# An antibody Fv against a RelE/ParE family toxin

An arginine on a loop, close to a lysine on a helix, marks one edge of this binding site with positive charge. The target is a type II toxin-antitoxin system RelE/ParE family toxin from *Burkholderia cepacia*, or possibly one domain of it. All structures and binding effects described here are computed, not measured.

Target sequence: MQTVAYEIRFFSEQVEAGVFALPKTLTARFFALADRMEQYGPNLGKPHTRPTGDGLYEMRLKGREGSARVFYCAVVKRRIVMLHSFV

Starting Fv: VH: QVQLVQSGAEVKKPGSSVKVSCKASGGSLRYFAVGWVRQAPGQGLEWVGSVYLVFGIINYARKFQGRVTITADKSSNIAYMELTSLRFEDTAVYYCARGWGYVDLPTMRLQSLSFAVWGQGTTVTVSS VL: QSALTQPPSASGSPGQSVTISCTGTYNSIEKNDGVSWYQQHAGKVPKLMIFELDMRDSGVPDRFSGSKSGNTASLTVSGLQAEDEADYYCSSWDLSLNVLVFGGGTKLTVL

Modelled complex:
């Protein structure tokens, strides 16, 4: 029996646009981690992700341009919703 | 787990066409790039083309321009590659793959493309 | 040219390091950090190892590393193990032609 997989979503068009506007290597790390989240779920572990409580998680992006963070949550057990990004 | 499941093997005559499907399950094509990469027997990897639905970007390798069409439908989670005017040298395994790339937003031009999830491959044999 | 040039073969003994080169152009390698490396074991589908020049995909051991100098990118595999025996392909986006290009592949043999 296949395990239930996850699907990445963005809370709003503004959040989506913010993620796609990140610097090149930070955007690449985001999607590499998002790909893994669809395969393994919202908590990939340090140093990439950590839970912050109440279903909320923080994704840490590191790259040549510096760092960024993306907050997200798991709503209904198969969706991972990106809530906010900042540098 | 995200899986890309491709349609079955095809045997075609020169001059005909083939359409290979690629269904994503356990994940989505919505925010990722989908590409097609082929491998002839005993040979290396060769990119055919890709689609990036969220940006509306489609690119084809020059040698396939004019005889390949790549589409994807985010609602059904199926991507397709259709290759026309088949030749003997088109005999290969055709992989679909899902990945990501950087898009320069001011120009809407792709600057990188990488593929992490791969389908099982579809063997296309062109023989008379 | 739109192709990337790799040596057809490379080899090393267990525990050693090997470097596989990938030579392109100004627009495919020198100006662009969009280089990826794929591993392919015989009869298997390709596996992404490195993307964006030097970023490892999840689960890839840190003994795999990427770099470049001029228009040549390199994959270095340190601490060679028997399971590293495979074909390795580089790829990069050519900024001028707007196409993804692959290298011809390198067969890595672990002696």
């Amino acid at each position: 029996m296949q395990t239930v997989a996850y699907e990445i979503r963005f809370f709003s068009e503004q959040v989506e646009a913010g993620v796609f506007a990140l610097p090149k290597t930070l955007t690449a790390r985001f999607f590499a981690l998002a790909d893994r989240m669809e395969q393994y779920g919202p908590n990939l572990g340090k140093p990439h992700t950590r839970p912050t409580g109440d279903g909320l998680y923080e994704m840490r992006l590191k790259g040549r341009e510096g760092s960024a963070r993306v907050f997200y949550c798991a709503v209904v057990k198969r969706r991972i919703v990106m809530l906010h990004s900042f540098v | 787990q995200v899986q890309l499941v491709q349609s079955g093997a095809e045997v075609k005559k020169p001059g005909s066409s083939v359409k290979v499907s690629c269904k994503a399950s356990g994940g989505s094509l919505r925010y990722f790039a989908v590409g097609w990469v082929r491998q002839a027997p005993g040979q290396g990897l060769e990119w055919v083309g890709s689609v990036y639905l969220v940006f509306g970007i489609i690119n084809y390798a020059r040698k396939f321009q004019g005889r390949v069409t790549i589409t994807a439908d985010k609602s059904s989670n199926i991507a397709y590659m259709e290759l026309t005017s088949l030749r003997f040298e088109d005999t290969a395994v055709y992989y679909c793959a899902r990945g990501w790339g950087y898009v320069d937003l001011p120009t809407m031009r792709l600057q990188s493309l990488s593929f992490a999830v791969w389908g099982q491959g579809t063997t296309v044999t062109v023989s008379s | 040219q739109s192709a990337l040039t790799q040596p057809p073969s490379a080899s090393g003994s267990p525990g050693q390091s090997v470097t596989i080169s990938c030579t392109g152009t100004y627009n495919s390698i020198e100006k662009n950090d969009g280089v990826s490396w794929y591993q392919q074991h015989a009869g298997k589908v390709p596996k992404l190892m490195i993307f964006e020049l030097d970023m490892r995909d999840s689960g890839v051991p840190d003994r795999f590393s990427g770099s470049k100098s001029g228009n040549t990118a390199s994959l270095t595999v340190s601490g060679l193990q028997a399971e590293d025996e495979a074909d390795y392909y580089c790829s990069s986006w050519d900024l001028s032609l707007n196409v993804l290009v692959f290298g011809g592949g390198t067969k890595l043999t672990v002696l």

Numbering is sequential along each chain. The light chain initially meets that pair, the target's Arg64 and Lys24, while the heavy chain covers its Phe20, Phe31, Asp35 and Glu38. Each trial mutates the best design so far, called the reference. Below, contact partners are target residues and mutated positions belong to the antibody.

## Trial 1

With alanine in place of heavy-chain Ser112 and serine in place of light-chain Asp57, the predicted effect is positive. Position 112, in CDR-H3, grazes Lys24 either way, while position 57, in CDR-L2, loses a faint contact with Ala32. Light-chain Ser58 gains a hydrogen bond to Arg36, and light-chain Arg56 loses its backbone bond to Arg29. Removing an acid near the target's Asp35 may help. Both mutations enter the reference.

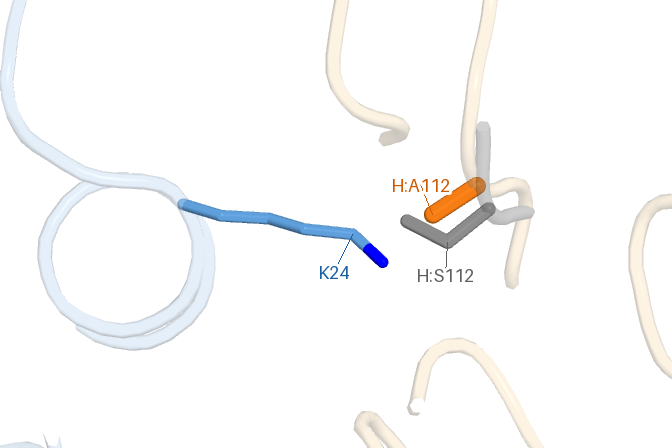
Alanine in place of heavy-chain Ser112 near Lys24, with the old side chain gray, the new one orange and target residues blue. Only one of the repeated predictions is pictured each time, with dashes for its possible hydrogen bonds; the description keeps to bonds found in a majority of the models.

## Trial 2

Serine in place of light-chain Glu52, lysine in place of Leu53 and aspartate in place of Ser58 have a strongly negative predicted effect. The variant cannot be placed reliably on the target. In the reference, Glu52 forms salt bridges with Lys24 and Arg64. Removing that acid while adding a positive charge near Arg64 plausibly spoils the electrostatic match.

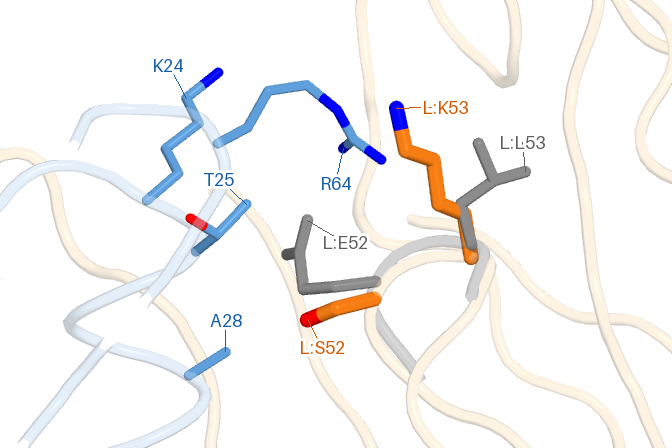
Serine and lysine in place of light-chain Glu52 and Leu53, with Lys24, Thr25, Ala28 and Arg64.

## Trial 3

For tyrosine in place of light-chain Leu53 and asparagine in place of Ser58, the predicted effect is strongly negative. Tyr53 rests against Arg64, and Asn58 hydrogen-bonds to the Ala32 backbone instead of Arg36. Light-chain Glu52 loses its salt bridge to Lys24, and heavy-chain Trp100 its contact with Asp35. The new contacts apparently come at the expense of better ones.

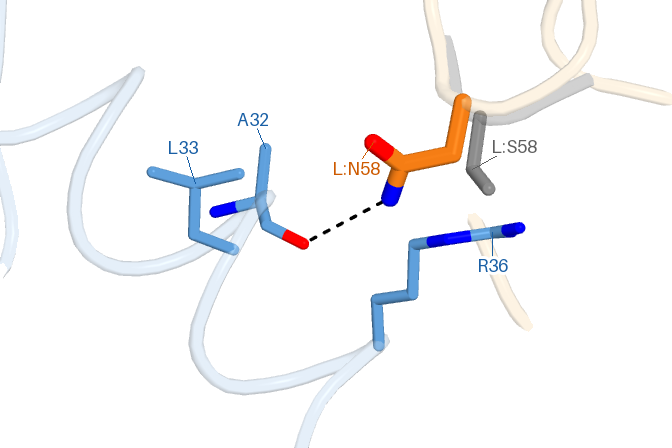
Asparagine in place of light-chain Ser58, with Ala32, Leu33 and Arg36.

## Trial 4

Glutamate in place of light-chain Asp33, tyrosine in place of Gly34 and asparagine in place of Asp54 give a sharply negative predicted effect. No dependable binding arrangement emerges. Both aspartates pair with Arg64 in the reference; one is now lengthened and the other neutralized. A ring replacing glycine could also crowd Lys24.

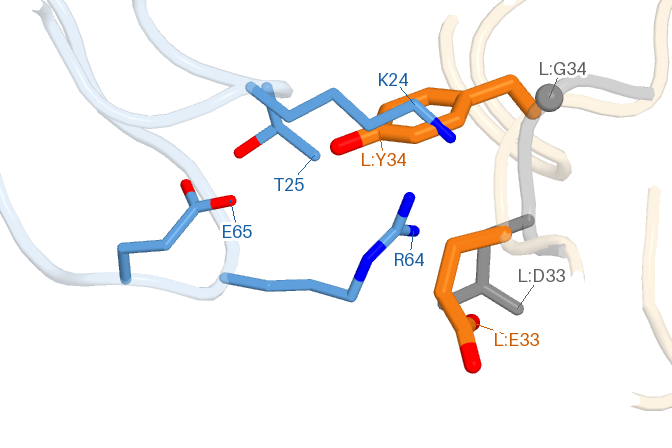
Glutamate and tyrosine in place of light-chain Asp33 and Gly34, laid onto the reference pose near Lys24 and Arg64.

## Trial 5

The predicted effect is positive for tryptophan in place of heavy-chain Phe32, isoleucine in place of heavy-chain Ala33 and tyrosine in place of light-chain Phe51. Trp32, in CDR-H1, keeps the contacts with Phe31, Ala34, Asp35 and Glu38, and its larger ring may cover this helical face better. Ile33 makes no lasting contact, and framework Tyr51 still lies on Ala28 and Ala32. All three are carried forward, with no way to divide the credit.

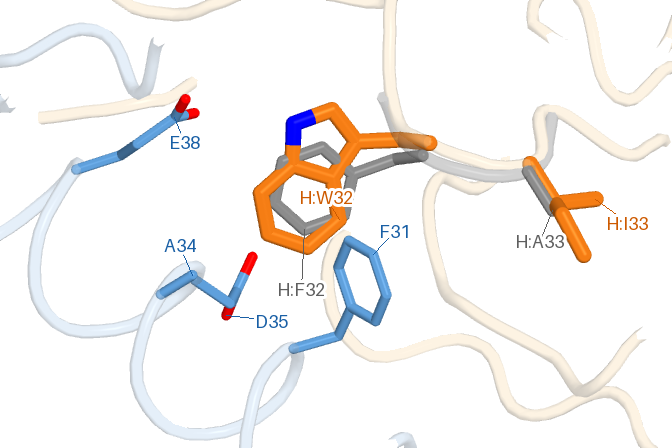
Tryptophan and isoleucine in place of heavy-chain Phe32 and Ala33, with Phe31, Ala34, Asp35 and Glu38.

## Trial 6

Isoleucine in place of heavy-chain Tyr31, aspartate in place of light-chain Asn32 and lysine in place of light-chain Asp33 have a neutral predicted effect. Ile31 keeps Phe10 and adds Ile8. Position 33 loses its salt bridge to Arg64, but Asp32 forms one, giving up the asparagine's hydrogen bond to Lys24. The acid can apparently move along CDR-L1. The reference stands.

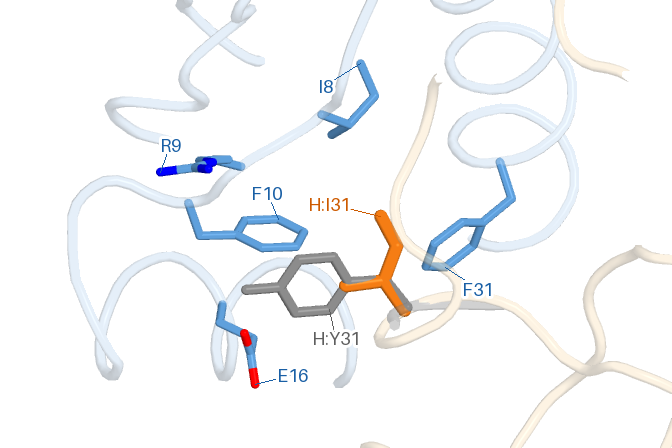
Isoleucine in place of heavy-chain Tyr31, with Ile8, Phe10, Glu16 and Phe31.

## Trial 7

Lysine in place of light-chain Tyr51, with tryptophan in place of both Met55 and Ser58, has a strongly negative predicted effect. The position of the Fv becomes uncertain. Charge replaces a ring on the nonpolar Ala28 and Ala32, and bulky indoles replace smaller side chains beside Thr25 and Arg36. Any of these could disrupt the fit.

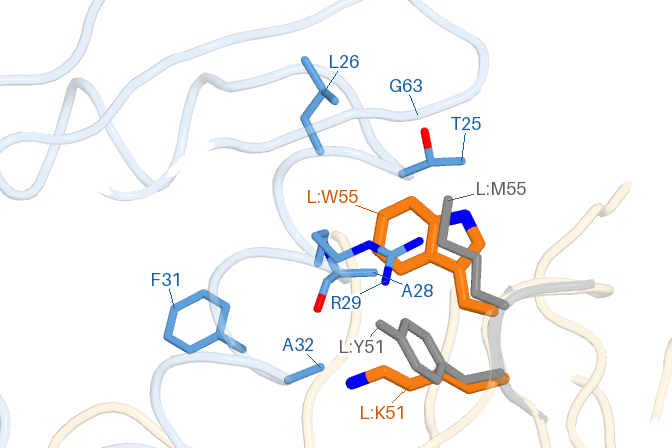
Tryptophan and lysine in place of light-chain Met55 and Tyr51, laid onto the reference pose near Thr25, Ala28, Arg29 and Ala32.

## Trial 8

With proline in place of heavy-chain Leu53 and histidine in place of light-chain Ser57, the predicted effect is negligible. Position 53, in CDR-H2, stays off the target, and His57 only brushes Asp35. Heavy-chain Tyr31 gains contact with Phe20 and a hydrogen bond to Glu16, without evident benefit. Neither mutation is kept.

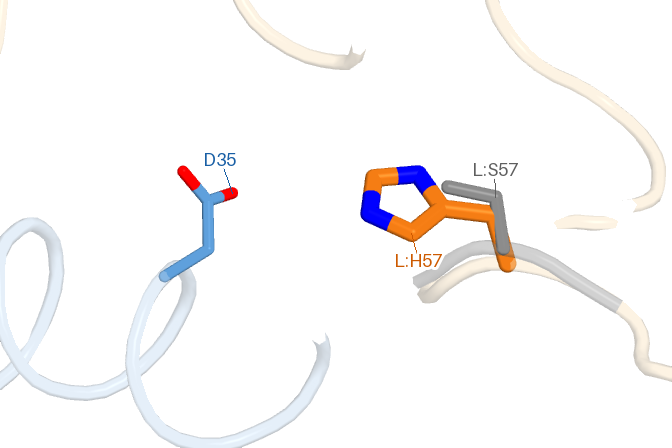
Histidine in place of light-chain Ser57, with Asp35.

## Trial 9

A negative predicted effect follows from valine in place of light-chain Met55 and alanine in place of Ser58. Position 55 shifts from Thr25 to Arg29, while Ala58 still touches Arg36 but lacks the hydroxyl to bond with it. Heavy-chain contacts with Glu7, Thr27 and Asp35 also lapse, suggesting that the smaller side chains seat the Fv differently.

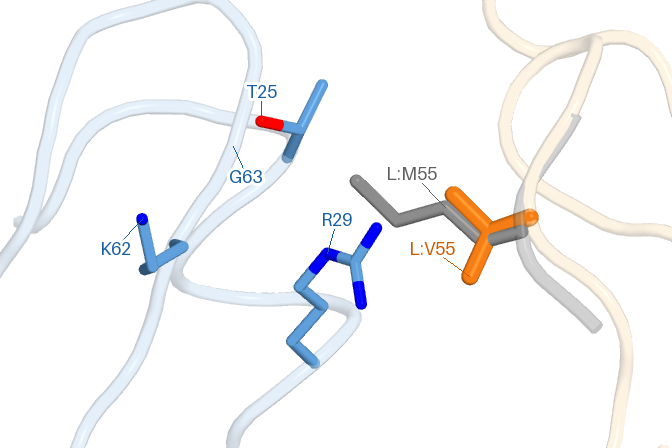
Valine in place of light-chain Met55, with Thr25, Arg29, Lys62 and Gly63.

## Trial 10

For tryptophan in place of heavy-chain Arg98 and leucine in place of light-chain Gly34, the predicted effect is severely negative. The modelled complex is unreliable. Arg98, in CDR-H3, bridges Asp35 and Glu38 in the reference, and an indole cannot balance their charge. However, Gly34 is also replaced in trial 4, so crowding there may contribute.

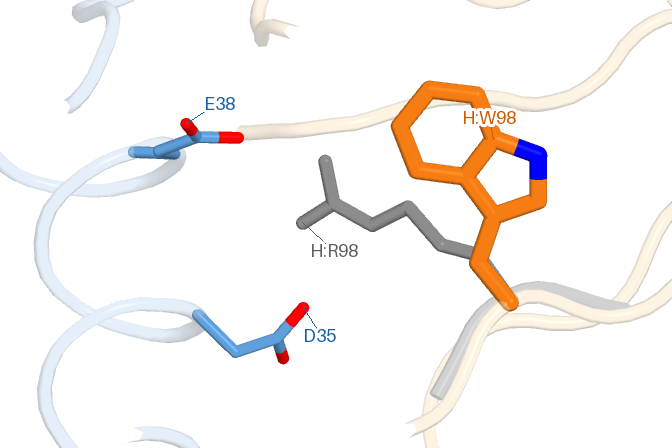
Tryptophan in place of heavy-chain Arg98, laid onto the reference pose beside Asp35 and Glu38.

## Trial 11

Threonine in place of heavy-chain Ile58 and histidine in place of light-chain Ser57 produce a neutral predicted effect. The CDR-H2 position remains outside the interface. His57 now hydrogen-bonds to Arg36, while light-chain Ser58 switches to bonding that arginine through its backbone. The exchange appears even, and the reference is retained.

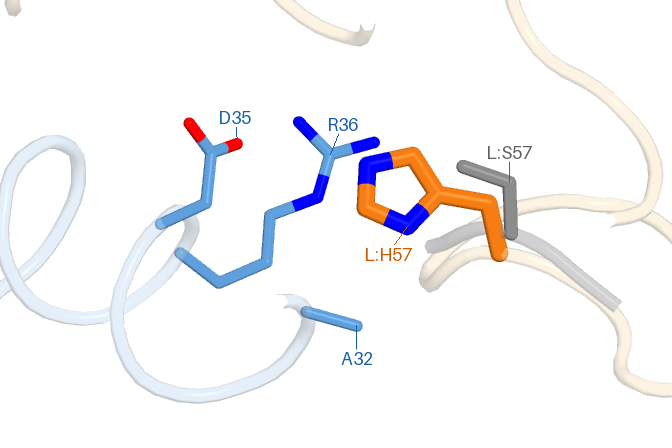
Histidine in place of light-chain Ser57, with Ala32, Asp35 and Arg36.

## Trial 12

The predicted effect of leucine in place of heavy-chain Met108 and phenylalanine in place of light-chain Tyr51 is negligible. Position 108 has no persistent partner, and either ring at 51 covers Ala28 and Ala32. The hydroxyl therefore seems dispensable, which points to the heavy-chain mutations as the source of the gain in trial 5. The reference is unchanged.

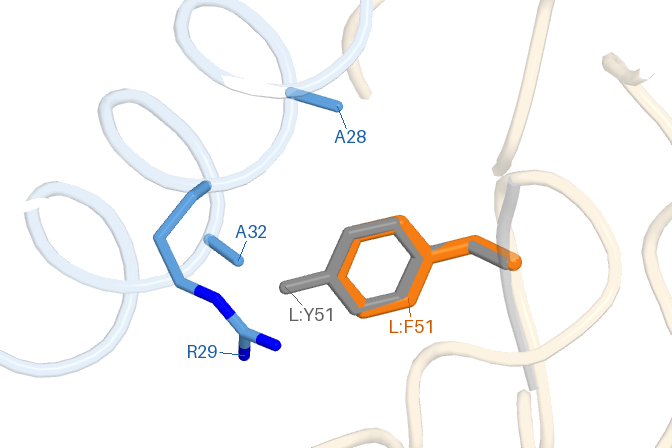
Phenylalanine in place of light-chain Tyr51, with Ala28, Arg29 and Ala32.

## Trial 13

Alanine in place of heavy-chain Ser28, tryptophan in place of light-chain Asp33 and leucine in place of light-chain Tyr51 have a strongly negative predicted effect. No credible placement is found. Ser28 touches Glu7 in the reference, but the likelier problems are the missing ring over Ala28 and Ala32 and the lost acid beside Arg64. Unlike in trial 6, no new aspartate compensates.

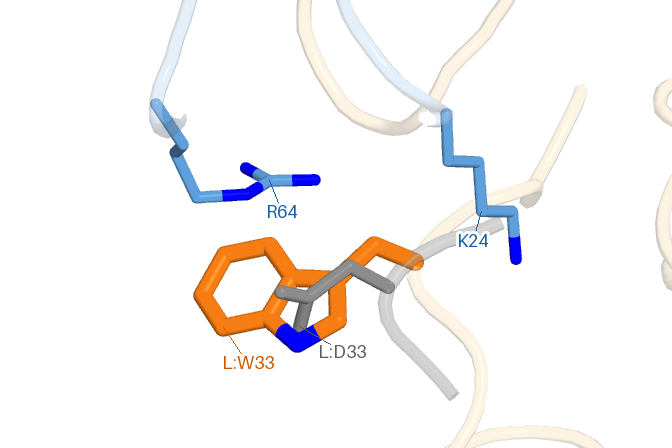
Tryptophan in place of light-chain Asp33, with Lys24 and Arg64.

## Trial 14

With valine in place of heavy-chain Tyr102 and aspartate in place of light-chain Asn32, the predicted effect is negative. Val102, in CDR-H3, keeps Lys24 but no longer reaches Thr27. Asp32 turns a hydrogen bond with Lys24 into a salt bridge, although light-chain Glu52 stops packing against that lysine. Since Asp32 is tolerated in trial 6, the lost ring is the likelier cause.

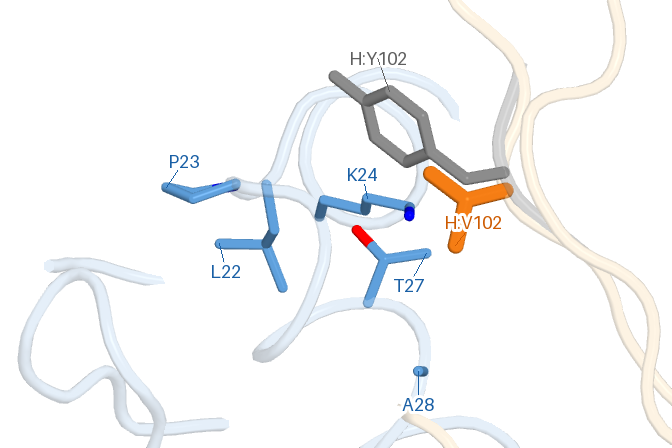
Valine in place of heavy-chain Tyr102, with Pro23, Lys24, Thr27 and Ala28.

## Trial 15

Valine in place of heavy-chain Gly27, proline in place of heavy-chain Leu53 and phenylalanine in place of light-chain Tyr51 give a positive predicted effect. Val27, in CDR-H1, adds glancing contacts with Ala5 and Glu7 to those with Tyr6 and Glu38. Heavy-chain Ser28 gains a backbone hydrogen bond to Glu7, and heavy-chain Tyr31 bonds to Glu16. Pro53 and Phe51 each appear in earlier neutral trials, so Val27 may be responsible, perhaps by steadying its loop. All three enter the reference.

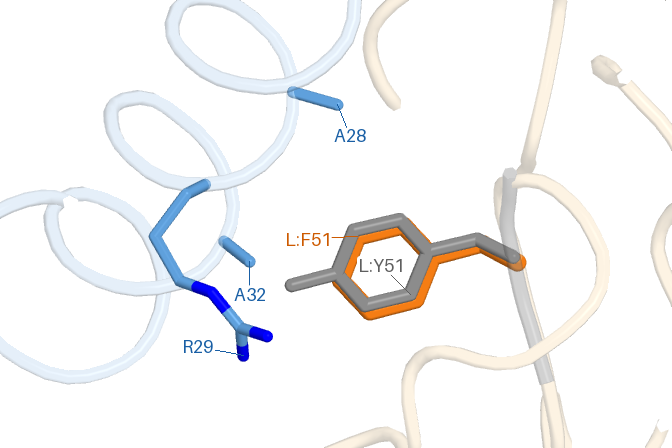
Phenylalanine in place of light-chain Tyr51, with Ala28, Arg29 and Ala32.

## Trial 16

For tryptophan in place of both heavy-chain Tyr31 and Tyr102, with threonine in place of light-chain Glu52, the predicted effect is negative. The indoles hydrogen-bond to the backbones of Ile8 and Leu22, respectively, but position 31 loses Phe20 and its bond to Glu16. Thr52 keeps the backbone bond to Arg64 while forfeiting the salt bridges to Lys24 and Arg64. That loss of charge pairing probably outweighs the additions.

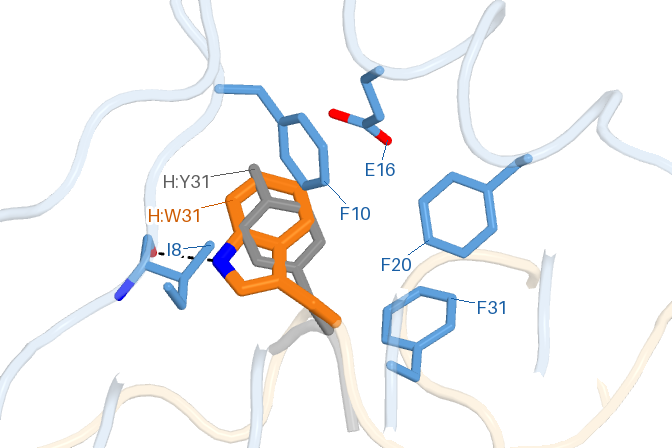
Tryptophan in place of heavy-chain Tyr31, with Ile8, Phe10, Glu16 and Phe20.

## What the target wants from a binder

The best design comes from trial 15, with a confidently modelled interface and much better predicted binding than the start. It carries heavy-chain Val27, Trp32, Ile33, Pro53 and Ala112, and light-chain Ser57.

Final Fv: VH: QVQLVQSGAEVKKPGSSVKVSCKASGVSLRYWIVGWVRQAPGQGLEWVGSVYPVFGIINYARKFQGRVTITADKSSNIAYMELTSLRFEDTAVYYCARGWGYVDLPTMRLQALSFAVWGQGTTVTVSS VL: QSALTQPPSASGSPGQSVTISCTGTYNSIEKNDGVSWYQQHAGKVPKLMIFELDMRSSGVPDRFSGSKSGNTASLTVSGLQAEDEADYYCSSWDLSLNVLVFGGGTKLTVL

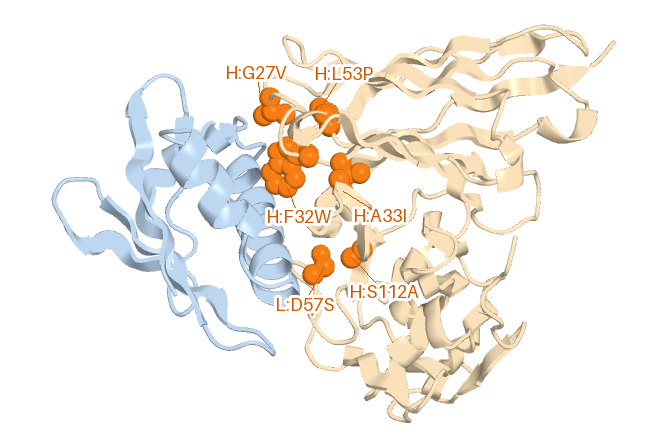
The final complex, with the target pale blue, the binder pale orange and side chains that differ from the start as orange spheres.

The predictions favor opposite charges on both of the target's charged patches. Light-chain Glu52, Asp54 and an aspartate at 33 or its neighbor 32 meet the Lys24 and Arg64 patch, while heavy-chain Arg98 meets Asp35 and Glu38.

Between them, the predictions favor aromatic rings: heavy-chain Trp32 and Trp100 around Phe31, heavy-chain Tyr102 over Lys24 and Thr27, and phenylalanine or tyrosine at light-chain 51 over Ala28 and Ala32. Heavy-chain 31 accepts tyrosine or isoleucine against Phe10, and a small hydroxyl at light-chain 58 suits Arg36.

Because every trial combines mutations, these assignments remain inferences. The designs to avoid, on these predictions, remove the paired charges without compensation, add bulk at light-chain Gly34, replace light-chain Ser58, or give up the rings at light-chain 51 and heavy-chain 102.